# Shaping a minibinder against UPF0102 protein OZSIB_0600

The starting design is a 91-residue minibinder: NLIKQINWLLGLFIDLLKEEAEEAEKKSGDEDAKKAIKKIDEAAKLVKELIEKIKSSSDEDKLNKVKDILVEGDADDDPLEIAKKLAEIVD

Its target is the UPF0102 protein OZSIB_0600, or possibly one domain of it: MTKTRQSLGRRGEELAAALLEGKGMVILGRNVRTRYGELDLVARDGDTVVFVEVRSRTQTAHGDPLETVSRAKQGRVTRMARWYLAAHHLPADTYCRFDVVGVVFAPGCPPQVTHVVNAFWA

Structure prediction before any mutation:
Amino acid sequence: MTKTRQSLGRRGEELAAALLEGKGMVILGRNVRTRYGELDLVARDGDTVVFVEVRSRTQTAHGDPLETVSRAKQGRVTRMARWYLAAHHLPADTYCRFDVVGVVFAPGCPPQVTHVVNAFWA
Amino acid sequence: NLIKQINWLLGLFIDLLKEEAEEAEKKSGDEDAKKAIKKIDEAAKLVKELIEKIKSSSDEDKLNKVKDILVEGDADDDPLEIAKKLAEIVD
Repeated sequence: MTKTRQSLGRRGEELAAALLEGKGMVILGRNVRTRYGELDLVARDGDTVVFVEVRSRTQTAHGDPLETVSRAKQGRVTRMARWYLAAHHLPADTYCRFDVVGVVFAPGCPPQVTHVVNAFWA
Repeated sequence: NLIKQINWLLGLFIDLLKEEAEEAEKKSGDEDAKKAIKKIDEAAKLVKELIEKIKSSSDEDKLNKVKDILVEGDADDDPLEIAKKLAEIVD
């Protein structure tokens, strides 16, 4: 499961990035990892910096990849978003948005990729 | 804007130190763990004090240096090493 989950995660993030690019967004960062935490994807949608949580699973796995992001995870992502703005010399009042992309893999089928805009508040 | 970002980064740094102290507490009874917790508590207090002094100076160059130090959050360093870097900026 760990190897399969890692592979699904990498594939899921690639598919999420492609979906966002297809919508005209620009990918600014992938797998941003720091001592303070991590961010899956960072993108720009016009003037808005978008922080994207990517959730992947197989068709047979339990749970909906679009299920609500826990409050603890929301807090961690929000703090990491603030780190990102500071680290990249972006103004503190930069518009930010938090999205979720869910990816469901099924054998013999194209992966299902769903983008939820404004999945939670900062 | 710079002060706001420094406050955000300070919060991240304090959260990181808190997590390290909690992990050290799980090693209960270990003399090395007790020393680590004391060092972490001292570092948190000192970093907060030094950053308040630097913020009161309103020196933008010093504030930018503080921001850079906190952005790195140097994972391999002794918690007091961050305080030493900040103390050099106060001077």

All structures and binding effects here are computed, not measured.

The binder lays its first and third helices against a target helix bearing Arg79, Arg82, Trp83 and Ala86, and also reaches the target loop holding Arg35 and Tyr36. Each mutant carries one binder mutation and is compared with the running best, initially this design.

## The two contact helices

Should tryptophan 8 to histidine count as a gain of binding? Prediction: no, a large loss. In the first helix, Trp8 rests against target Arg82 and Ala92. Histidine yields no reliable bound model, perhaps because its smaller, polar ring covers too little surface.

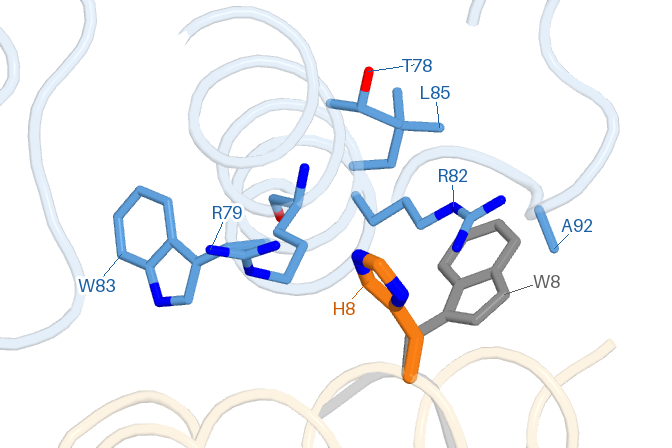
Tryptophan 8 to histidine, overlaid on the earlier pose near Arg82 and Ala92, with the old side chain gray, the new orange and target residues blue. The close-ups each come from a single predicted structure, whose polar contacts are dashed; the text goes by what most predictions agree on, which may be fewer bonds.

Does valine 71 to arginine bind less well than the running best? Prediction: yes, far less well. Val71, in the third helix, nestles against target Trp83, Ala86 and Ala87. The mutant cannot be placed confidently, and a long, charged side chain probably suits this nonpolar patch poorly.

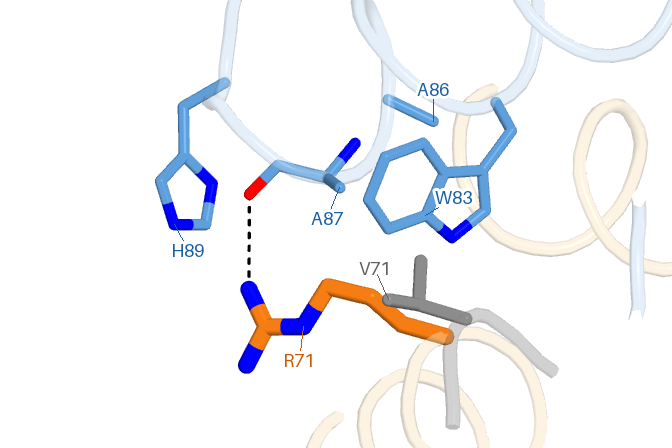
Valine 71 to arginine, with target Trp83, Ala86 and Ala87.

Is glutamine 5 to valine a gain, a loss or neutral? Prediction: a large loss. Gln5, in the first helix, touches target Ala86 and Ala92 and hydrogen-bonds to the target's Leu90 backbone. Valine lacks that reach and polar tip, which may be why no dependable pose emerges.

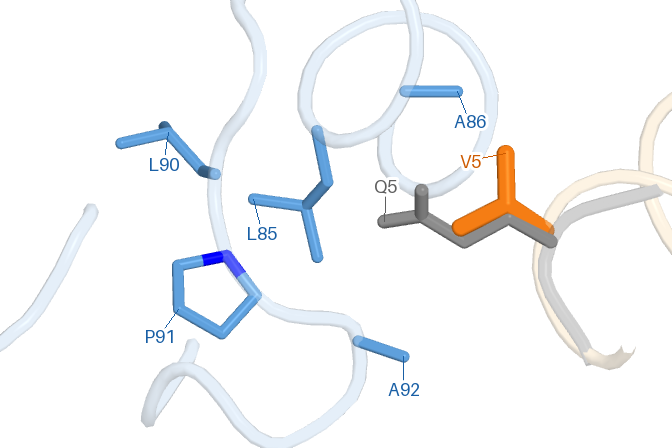
Glutamine 5 to valine, overlaid on the earlier pose near target Ala86, Leu90 and Ala92.

Suppose we change leucine 16 to glutamate: is that an upgrade? Prediction: no, a downgrade. Further along the first helix, Leu16 leans on target Arg35 and Tyr36. Glutamate forms a salt bridge with Arg35 but leaves Tyr36. The bridge may not repay the cost of stripping water from the charge.

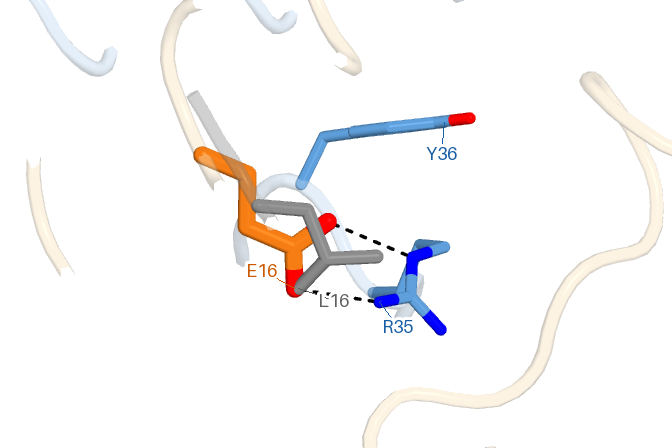
Leucine 16 to glutamate, with target Arg35 and Tyr36.

Which way does tryptophan 8 to asparagine shift affinity? Prediction: downward. Asparagine only grazes target Arg82 and loses Ala92, while binder Gln5 gives up its hydrogen bond. Both replacements suggest that the broad ring matters, though the contacts do not explain why histidine fares worse.

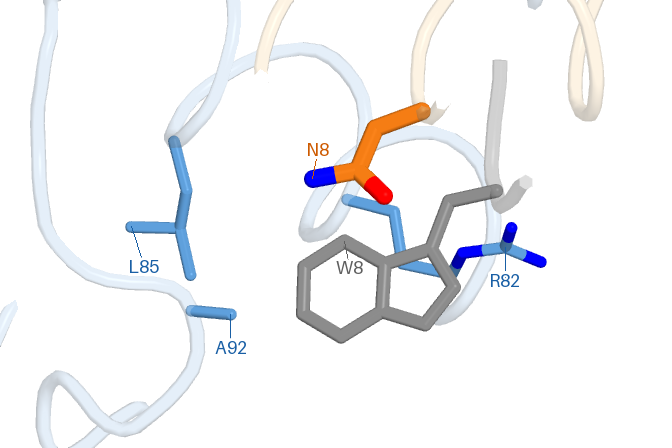
Tryptophan 8 to asparagine, with target Arg82, Leu85 and Ala92.

Does valine 71 to leucine gain binding? Prediction: no, it loses a great deal. Leucine keeps target Trp83 and Ala87 but loses Ala86, as does binder Gln5. With arginine also disfavored, the likely lesson is that this spot has little room for anything longer than valine.

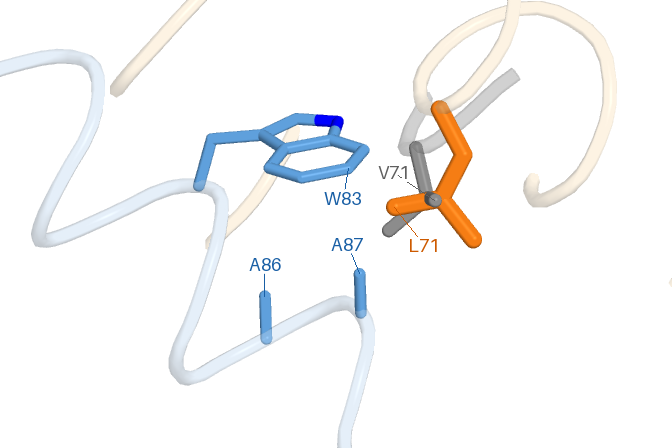
Valine 71 to leucine, with target Trp83, Ala86 and Ala87.

## Around the target's arginines

Does alanine 75 to lysine weaken binding? Prediction: yes. Ala75, in the loop after the third helix, just brushes target Arg35. Lysine presses against it, but added bulk and a like charge are probably unwelcome there.

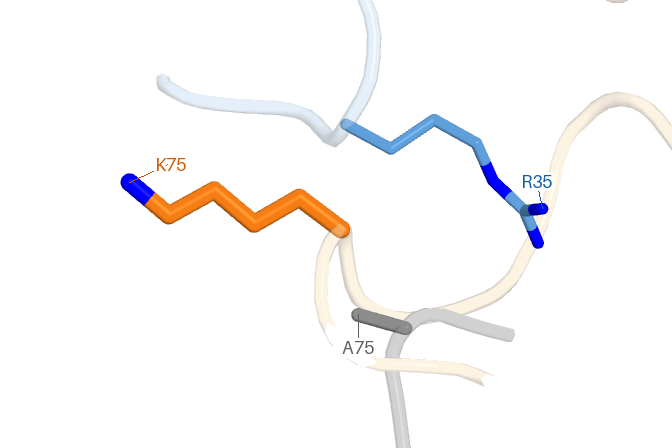
Alanine 75 to lysine, with target Arg35.

How should we label leucine 12 to aspartate: gain, loss or neutral? Prediction: gain. Leu12, in the first helix, contacts target Tyr36, Arg79 and Trp83. Aspartate keeps the first two, gives up Trp83 and forms a salt bridge with target Arg82. A short acid appears to complement the two arginines. This mutant becomes the running best.

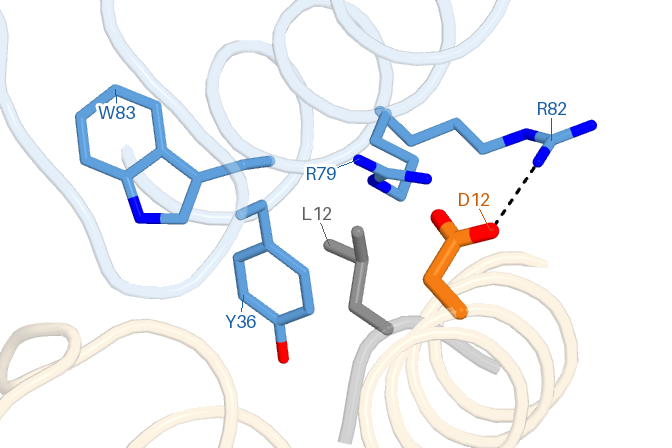
Leucine 12 to aspartate, with target Tyr36, Arg79, Arg82 and Trp83.

Would swapping aspartate 74 to glutamine be an upgrade? Prediction: no, a downgrade. Asp74, in the binder loop, only skims target Thr34 and Arg35. Glutamine lies against target Thr34, Tyr36 and Trp83 and hydrogen-bonds to the Arg35 backbone. These extra contacts do not explain the decline, though removing a negative charge near Arg35 might.

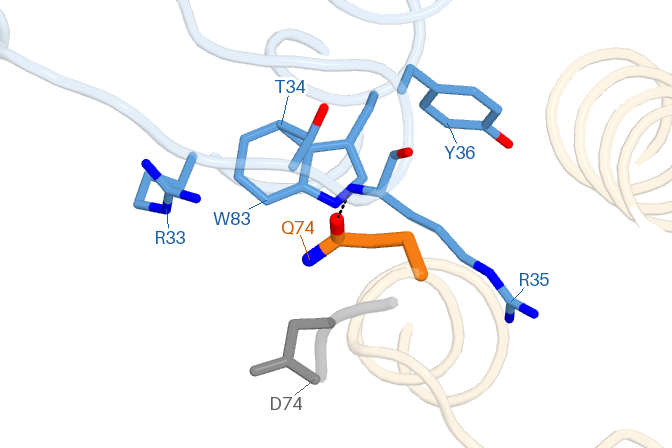
Aspartate 74 to glutamine, with the old binder overlaid on the new pose near target Thr34, Arg35, Tyr36 and Trp83.

Where does aspartate 12 to arginine send affinity? Prediction: sharply downward. The mutation removes the acid paired with target Arg82, and no trustworthy pose remains. Repulsion from target Arg79 and Arg82 would fit the order at this position: acid, then leucine, then base.

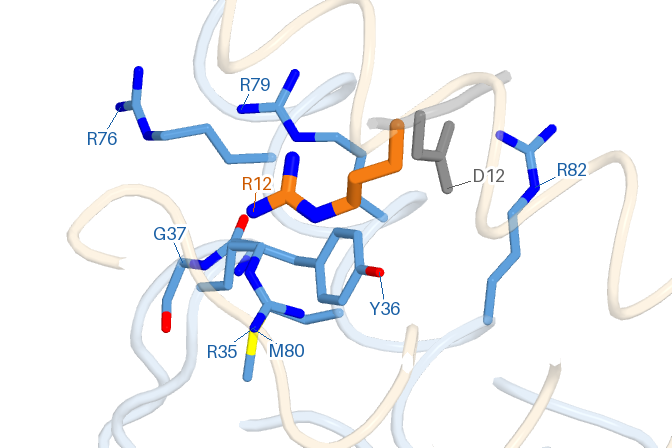
Aspartate 12 to arginine, overlaid on the earlier pose near target Tyr36, Arg79 and Arg82.

## Beside the target's Tyr36 and Trp83

Is leucine 9 to methionine a gain-of-binding mutant? Prediction: no, it loses binding. In the running best, Leu9 of the first helix sits against target Tyr36. Methionine meets target Trp83 and Ala86 instead. Leucine's branched, less flexible shape may fit better.

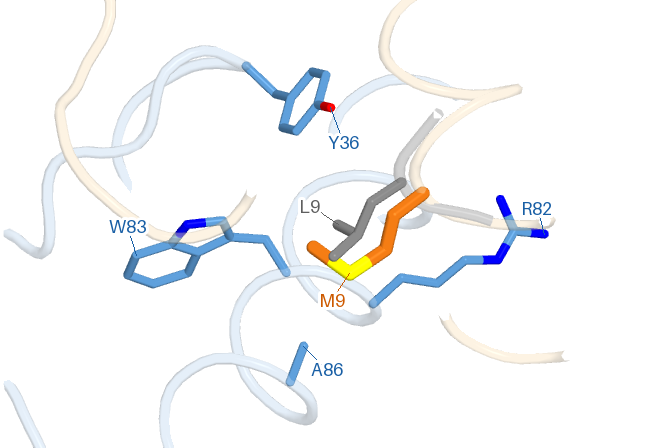
Leucine 9 to methionine, with target Tyr36, Trp83 and Ala86.

Does leucine 9 to lysine bind less well than the running best? Prediction: yes, much less well. Where leucine meets target Tyr36, lysine gives no convincing complex. It is flexible like methionine and probably pays a further price for bringing charge into nonpolar surroundings.

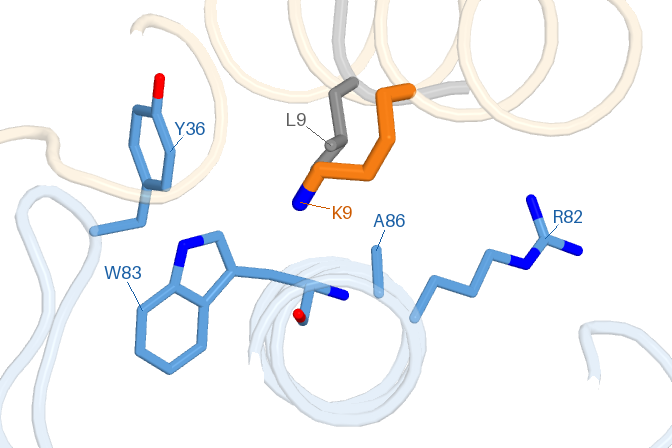
Leucine 9 to lysine, with target Tyr36, Trp83 and Ala86.

Is glycine 73 to lysine a gain, a loss or neutral? Prediction: neutral. Gly73, in the binder loop, hardly meets target Thr34 and Arg35. Lysine reaches target Trp83 to no evident benefit, so the running best keeps glycine.

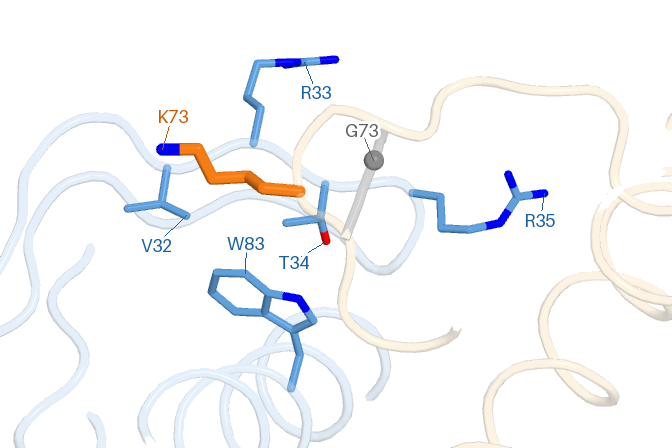
Glycine 73 to lysine, with target Thr34, Arg35 and Trp83.

## Along the target's Arg35 loop

Suppose we change leucine 16 to alanine: does binding improve? Prediction: yes, an upgrade. Alanine keeps target Arg35 and releases Tyr36, which binder Phe13 now contacts. Binder Glu20 bridges to Arg35 and binder Ala75 meets target Thr34, although Gln5 loses its hydrogen bond and Trp8 leaves target Ala92. A small side chain may let its neighbors settle against the loop, room that glutamate would not offer. The mutation joins Asp12 in the running best.

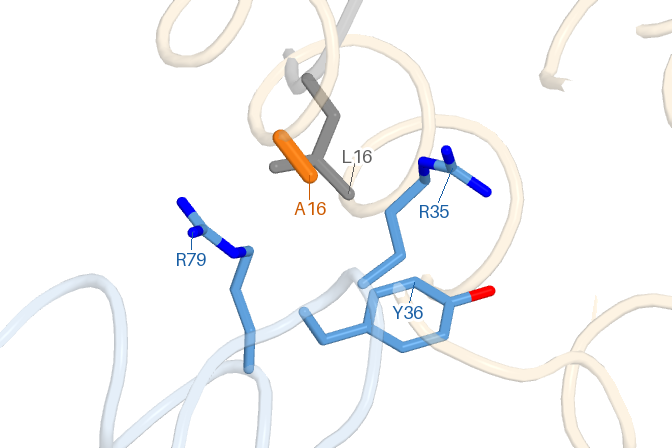
Leucine 16 to alanine, with target Arg35, Tyr36 and Arg79.

In which direction does aspartate 77 to tyrosine move affinity? Prediction: downward. This binder loop position keeps its backbone hydrogen bond to target Arg35. Binder Gln5 and Trp8 regain target Ala92, but Phe13 loses target Tyr36, and Ala16 and Glu20 lose Arg35. A bulky, uncharged ring may unsettle the fit around that arginine.

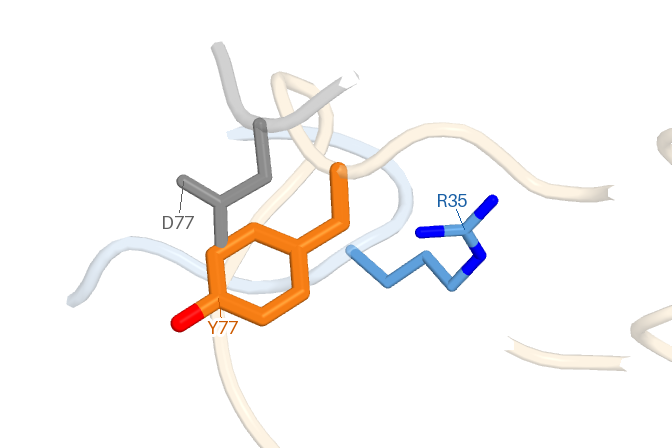
Aspartate 77 to tyrosine, with target Arg35.

Does alanine 75 to isoleucine gain binding? Prediction: no, it loses binding. Ala75 now touches target Thr34 and hydrogen-bonds through its backbone to Arg35. Isoleucine trades both for side-chain contact with Arg35, and binder Phe13, Ala16 and Glu20 lose the same contacts as in the previous mutant. Since lysine is also disfavored, size is the likely problem.

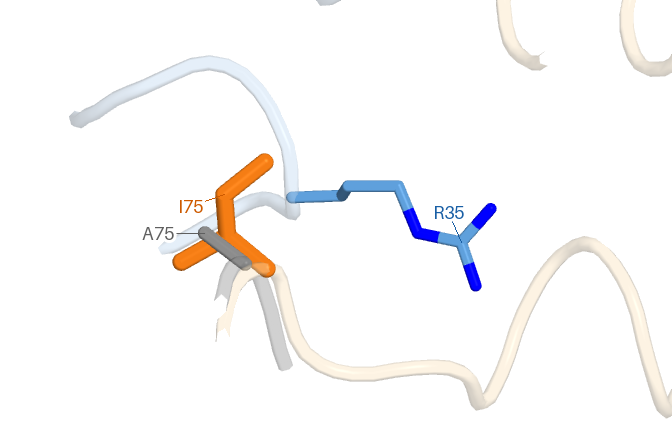
Alanine 75 to isoleucine, with the old binder overlaid on the new pose near target Arg35.

## The whole interface

The best design combines leucine 12 to aspartate with leucine 16 to alanine: NLIKQINWLLGDFIDALKEEAEEAEKKSGDEDAKKAIKKIDEAAKLVKELIEKIKSSSDEDKLNKVKDILVEGDADDDPLEIAKKLAEIVD

It is predicted to bind far better than the starting design, and its interface is modelled with confidence.

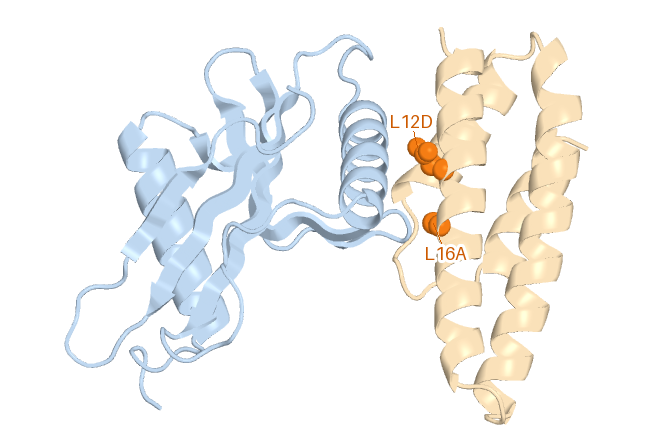
The final complex, with the target pale blue, the binder pale orange and the side chains that differ from the start as orange spheres.

So what does this target want? Along its helix, the predictions favor a short acid at binder position 12, paired with target Arg82, and compact valine at 71 against target Trp83, Ala86 and Ala87. They also favor keeping the binder's polar Gln5, broad Trp8 and branched Leu9. Binder Glu19, never varied, forms modelled salt bridges with target Arg76 and Arg79.

Around target Arg35 and Tyr36, the predictions favor small alanines at binder positions 16 and 75 and aspartates at 74 and 77, with Phe13 and Glu20 supplying packing and a salt bridge. They disfavor positive charge at 9, 12, 71 and 75, and extra bulk at 71, 75 and 77. An added contact is no guarantee of better predicted binding, even the salt bridge that glutamate makes at 16.